We start with an 87-residue helical minibinder that lays its first helix across the target, an Fe-S metabolism associated domain-containing protein from Gemmatimonadota. Nothing here was measured: structures and binding outcomes alike are computational predictions.

Here is the target: MSDPSDLPPTLARTLRQFRLLGREDKMQALLAWSKKLEPLPERFATLDRAAFTVPECQTRVDIFPERQADGTMHFYADVNARQSPTVAAVLAITFAAVNDQPPSVTLALPSDYVRLLMTDIGLGAREAGLAAMVARLKRFATDPTPAAVSPPSP

And here is the starting binder: SEKELKKKIEDIILYVGFFREYVDSVVAEKKELIRKNPELQSLHKEFQKYLKKFQKAVDKNDYEKIFKYAEKAEKVYKKIRKKVEEN

Along that first helix, the binder's L14, Y15, F18 and F19 cover a largely hydrophobic patch around target M27, L31 and P85. Binder E10 and D11 form salt bridges with target R82 and K35, respectively, and binder I13 leans on that same arginine. Further along, binder R20 hydrogen-bonds to the target's backbone at R82 and Q83, while binder E21 bonds to target T86. From the fourth helix, R81 and E85 meet target R23.

Every swap we discuss is in the binder, and each mutant is built on the running best and compared with it.

For F18L+D24E, the predicted outcome is improved engagement of the target. The smaller L18 keeps the phenylalanine's neighbours, target M27, L30, L31, P85 and T86. Binder D24 had no steady partner, but the longer glutamate reaches target R126 for a salt bridge, and binder S25 now settles against target L123. Either swap could be responsible, and we carry both forward as the running best.

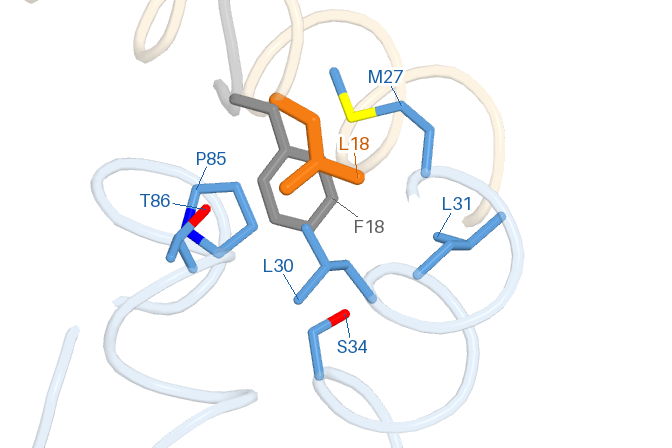
F18L among target M27, L30, L31 and P85, with the old side chain gray, the new one orange and target residues blue. Here and below, any dashes link polar atoms that lie close in one sampled model; only those that persist from model to model count as bonds in the text.

The likely effect of D11F+L18A+Y22K is that binding gets much weaker. No reliable pose emerges, so we reason from the old contacts. These swaps remove the acid paired with target K35, most of the leucine in the hydrophobic patch, and the ring against target G122. Any of those losses could matter.

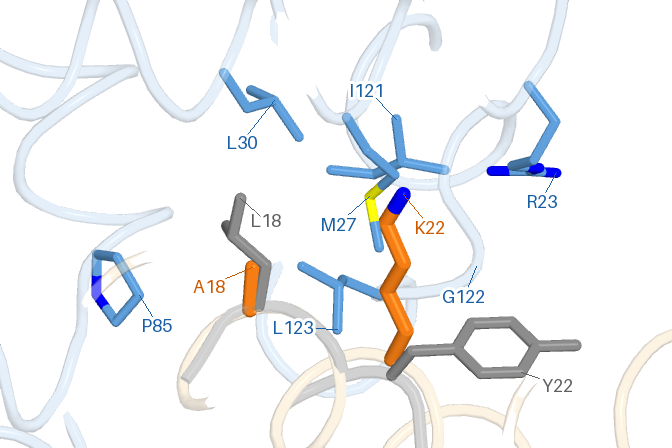
L18A and Y22K laid onto the earlier design's pose, near target M27, P85 and G122.

I13M+Y15F+E21K is predicted to compromise affinity severely, and the binder's placement becomes uncertain. Phenylalanine lacks the hydroxyl that Y15 offered target Q28. Binder E21 accepted hydrogen bonds from the backbone and side chain of target T86, a job lysine cannot do, which makes that swap a plausible culprit.

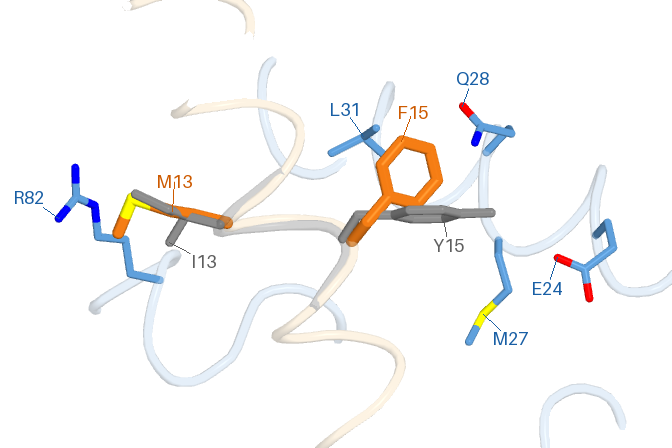
Y15F and I13M laid onto the earlier design's pose, near target Q28, L31 and R82.

Adding G17K+L18G should make binding far weaker. We have no dependable structure, but G17 only grazed target R82 and P85, and a lysine may not fit there. Meanwhile, glycine at binder position 18 removes a hydrophobic side chain and may loosen the helix.

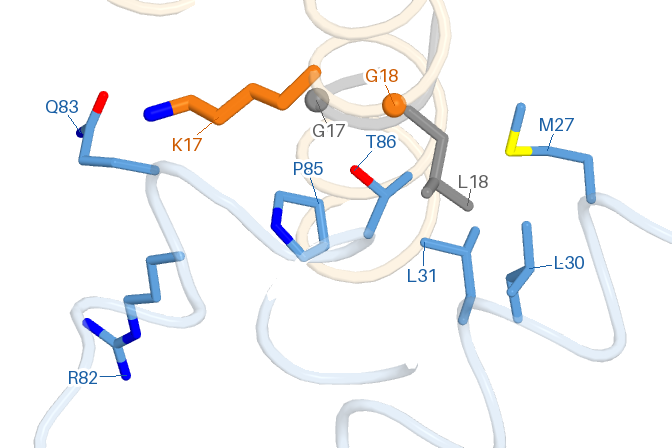
L18G and G17K with target M27, L31, R82 and P85.

Our computed verdict on D11Y+L18Y+E29F is that it seems to hurt binding. Y11 touches target Q28 and L31 but gives up the salt bridge to K35. Y18 keeps target M27 but leaves the rest of the leucine's site for R23, I121 and L123. F29 trades hydrogen bonds to the target's backbone for contact with its Q58, A125 and R126. Apparently the new contacts do not repay the old.

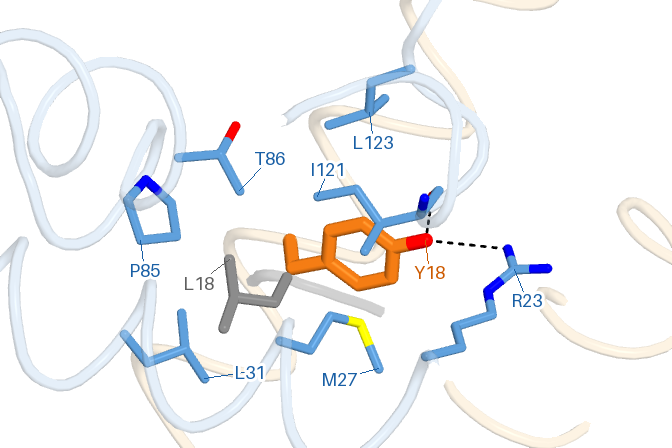
L18Y with target R23, M27, I121 and L123.

L18Y+E21K+Y22E may well bind far less tightly than the running best, by prediction, and it has no trustworthy pose. Again we replace the leucine with a larger, more polar ring and reverse the charge facing target T86. We also take the tyrosine away from target G122, so the blame cannot be divided.

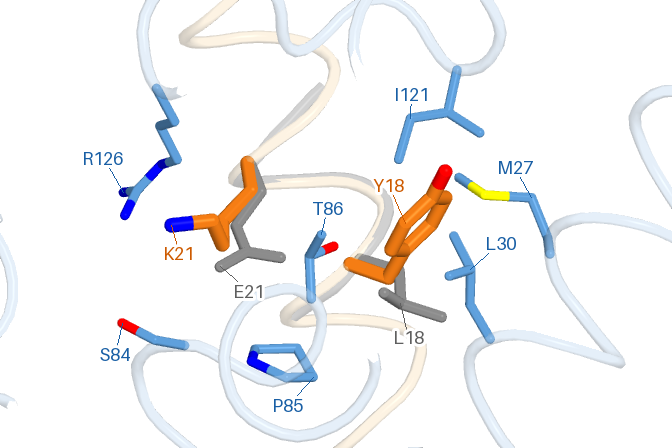
E21K and L18Y laid onto the earlier design's pose, near target M27, P85 and T86.

The modelled outcome of E10D+E21R+E74D is a large loss, with no clear placement on the target. Binder E74 had no lasting contact, so suspicion falls on the other swaps. A shorter acid may struggle to reach target R82, and arginine cannot accept the hydrogen bonds from target T86.

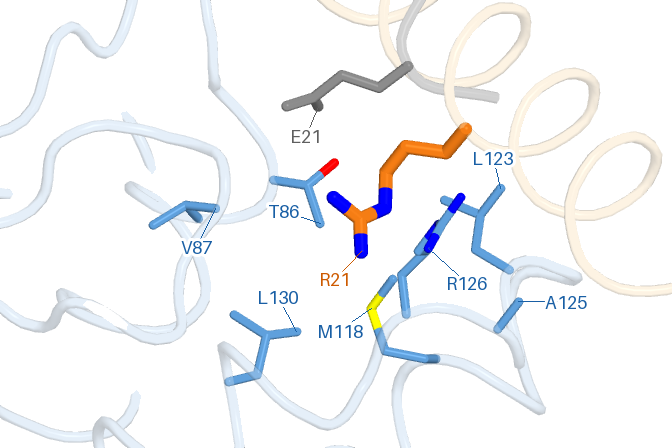
E21R with target T86, V87, L123 and R126.

The expected effect of I12T+E29L+F54H is stronger binding. L29 gives up the glutamate's hydrogen bonds to the backbone of target G124 and A125, yet still rests against both. Perhaps a nonpolar side chain covers this spot more cheaply than a charge that must shed water. Binder positions 12 and 54 have no steady target contact before or after, though they could act through the fold. All three swaps join the running best.

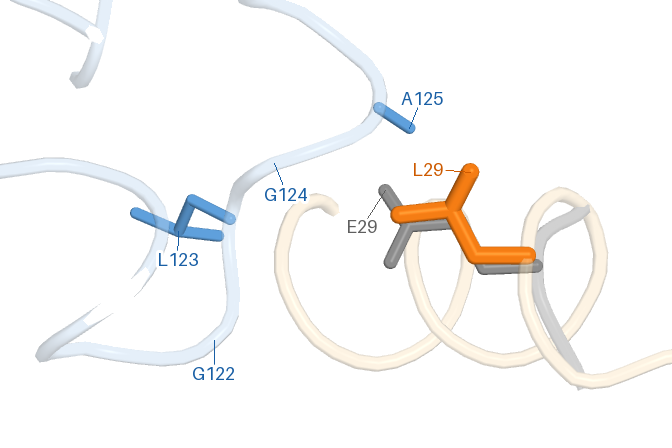
E29L beside target G122, L123, G124 and A125.

I13E+R81M sharply compromises predicted affinity. E13 gains a salt bridge to target R82, but binder E10 loses its own, and the isoleucine's nonpolar contact is gone. M81 stays against target R23 and removes a pairing of like charges. That sounds attractive, so we might suspect position 13, where the new bridge seems merely to displace an existing one.

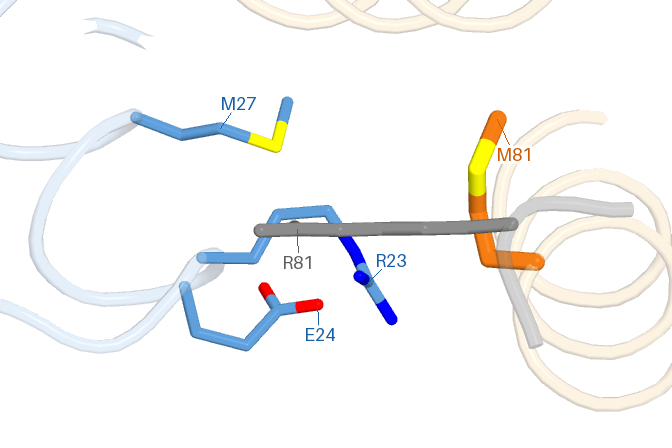
R81M with target R23, E24 and M27.

Adding I13D+L18I is expected to weaken binding greatly. Once more the new acid pairs with target R82 while binder E10 loses its bridge. In addition, I18 no longer reaches target L30. Isoleucine branches closer to the backbone than leucine, so shape may matter here as well as hydrophobicity.

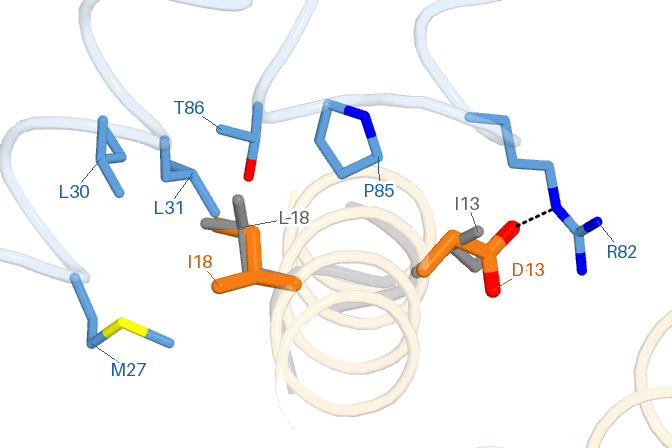
L18I and I13D with target M27, L30, L31 and R82.

In the predictions, E10K+S25M seems to hurt binding badly. K10 loses the salt bridge to target R82 and finds no other partner, as we would expect of a positive charge facing arginine. M25 still touches target L123 but lacks the serine's hydrogen bond to the backbone of target A125, and binder L29 also slips away from that alanine.

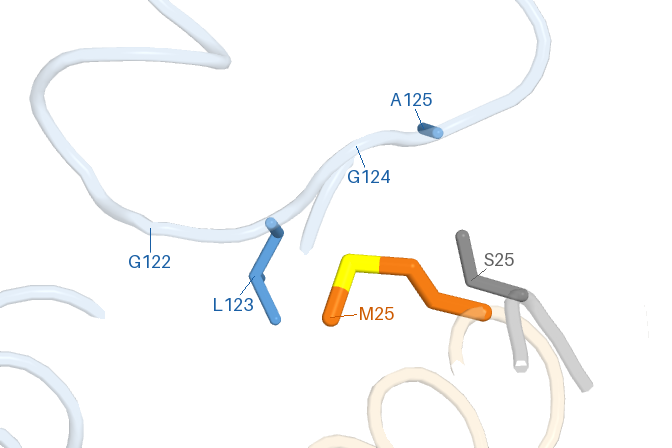
S25M beside target L123, G124 and A125.

As modelled, D11Y+G17F may well bind much less tightly than the running best. Its pose is unresolved. We lose the acid that paired with target K35, and we put a bulky ring where glycine just brushed target P85. Crowding there could keep the helix from seating.

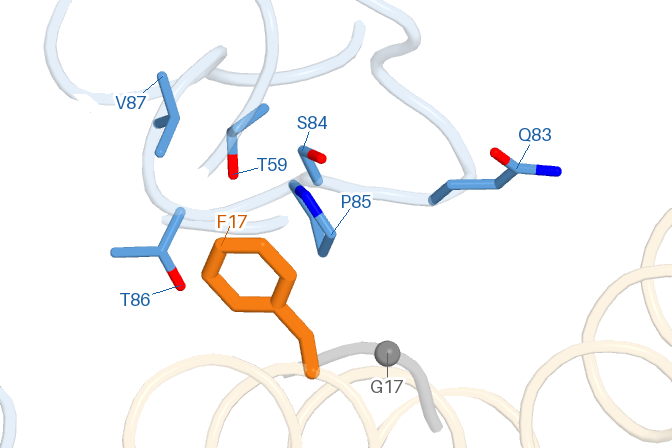
G17F with target Q83, S84, P85 and T86.

For Y15W+L18V, the computed outcome is a loss. W15 keeps the tyrosine's neighbours, target M27, Q28 and L31, but not its hydrogen bond to Q28. V18 holds on to target M27 and P85 while falling short of L30 and L31. Both swaps plausibly loosen the fit over this patch.

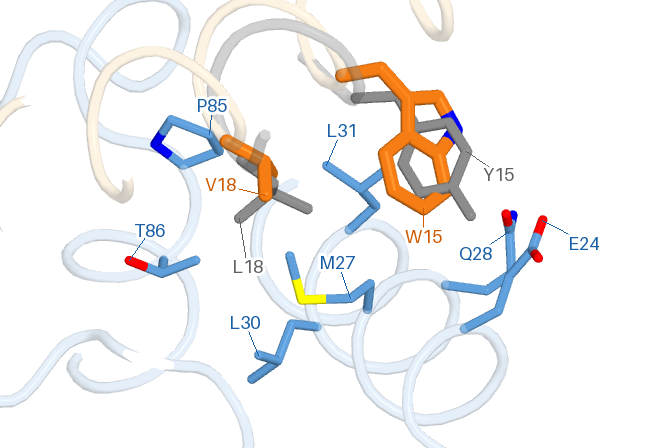
Y15W and L18V with target M27, Q28, L30 and L31.

With E2L+H44V+I80M, predicted binding gets neither noticeably stronger nor weaker. None of these positions makes steady contact with the target, before or after, which fits the result. We keep the running best as it is.

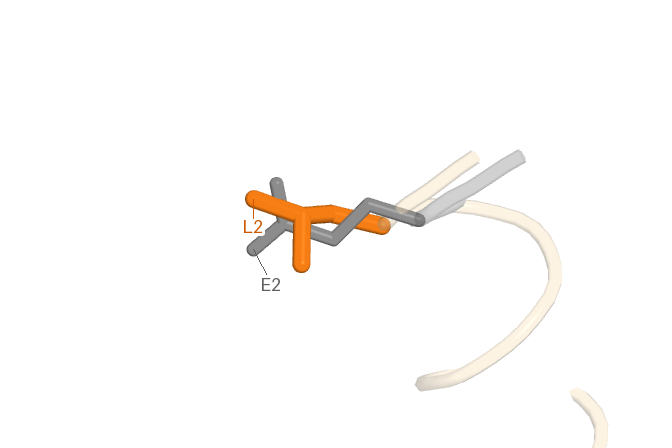
E2L, with no target residue close enough to be drawn.

L29M+R81W+E85W is predicted to leave affinity about where it was. M29 keeps target A125 but loses G124. Both tryptophans lie against target R23, so an attraction from binder E85 and a repulsion from binder R81 disappear together. These may cancel, or this edge may simply be tolerant. The swaps are not carried forward.

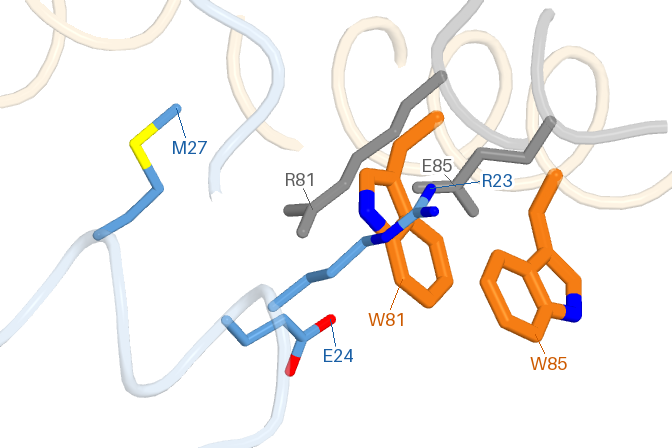
R81W and E85W with target R23, E24 and M27.

Adding G17V+E21N should, by computation, make binding far weaker, and no convincing pose is found. Valine brings branched bulk next to target P85. Asparagine is shorter than glutamate and neutral, so it cannot keep the salt bridge that E21 makes to target R126 in the running best, and it may miss target T86 too.

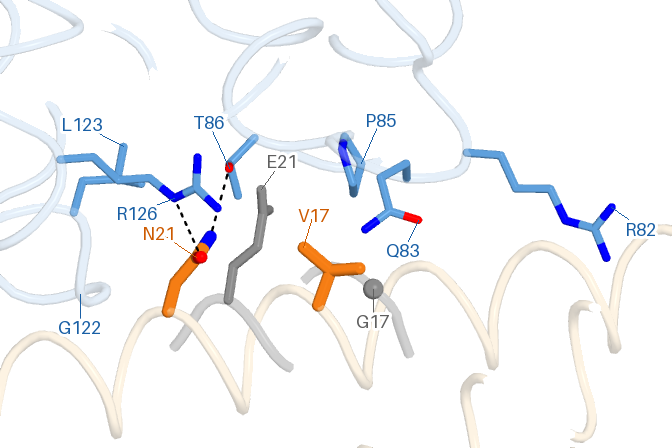
E21N and G17V with target P85, T86 and R126.

The modelled verdict on L14Y+E21Y+E24D is that it seems to hurt binding greatly. Without a credible pose, we look at what is given up. Binder L14 nestled among target L31, K35, A81 and R82, where tyrosine may be too large. Y21 removes the acid serving target T86 and R126. Binder E24 was by now only skimming R126, so shortening it may matter less.

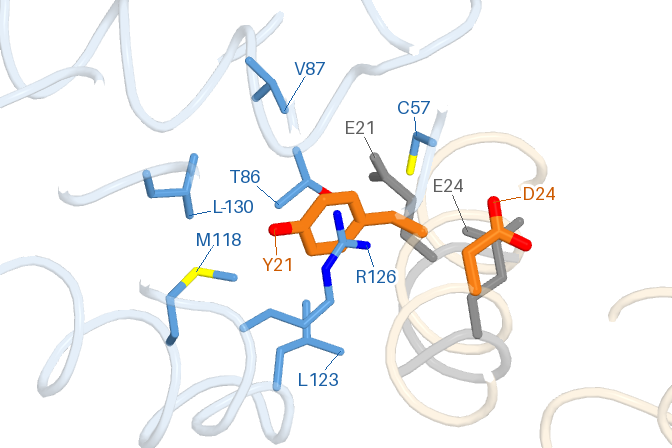
E21Y and E24D with target T86, V87, L123 and R126.

G17S+R81K may well bind less tightly than the running best, according to the prediction. Yet S17 adds hydrogen bonds to the backbone of target R82 and Q83, and K81, still near target R23, adds a salt bridge to target E24. Binder D11 shifts its packing from target K35 to L31. These contacts do not readily explain the loss.

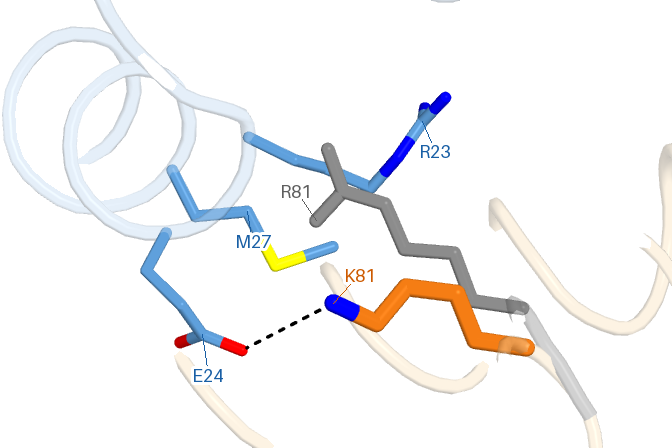
R81K with target R23, E24 and M27.

That leaves F18L+D24E together with I12T+E29L+F54H as our best design overall. It is predicted to bind better than the start, and its interface is modelled with confidence.

Here is its sequence: SEKELKKKIEDTILYVGLFREYVESVVALKKELIRKNPELQSLHKEFQKYLKKHQKAVDKNDYEKIFKYAEKAEKVYKKIRKKVEEN

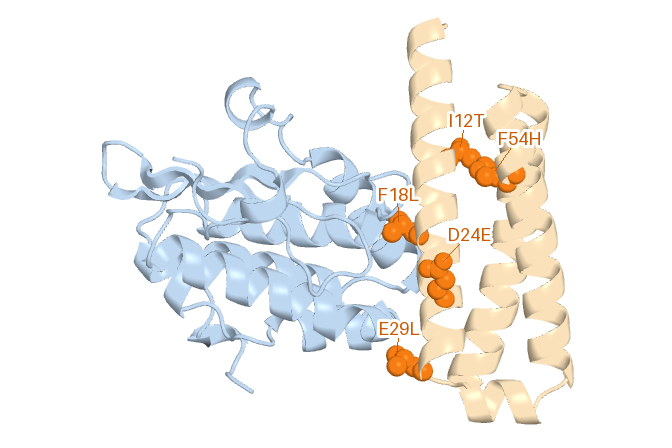
The whole final complex, with the target pale blue, the binder pale orange and the side chains that differ from the start as orange spheres.

So what does this target want? Because swaps always came in groups, our reading of each position is an inference. The predictions favor a first helix with a well-fitted hydrophobic centre: binder L14 and L18 over the patch formed by target M27, L30, L31 and P85, and binder Y15 adding a hydrogen bond to target Q28. Phenylalanine also occupies the site at binder position 18, whereas mutants with glycine, alanine, valine, isoleucine or tyrosine there all fall behind.

Around that centre, they favor acids at binder positions 10 and 11, facing target R82 and K35, and especially glutamate at 21, facing target T86 and R126. Every mutant that replaces E21 fares far worse. Along target L123 to A125, the favored design offers a small hydrogen-bonding serine at 25 and a nonpolar leucine at 29. The fourth helix, near target R23, appears more forgiving.

The predictions argue against anything larger than glycine at binder position 17, an acid in place of the nonpolar I13, and a positive charge at 10 or 21. They also caution us against trusting a new salt bridge or hydrogen bond before asking what it displaces.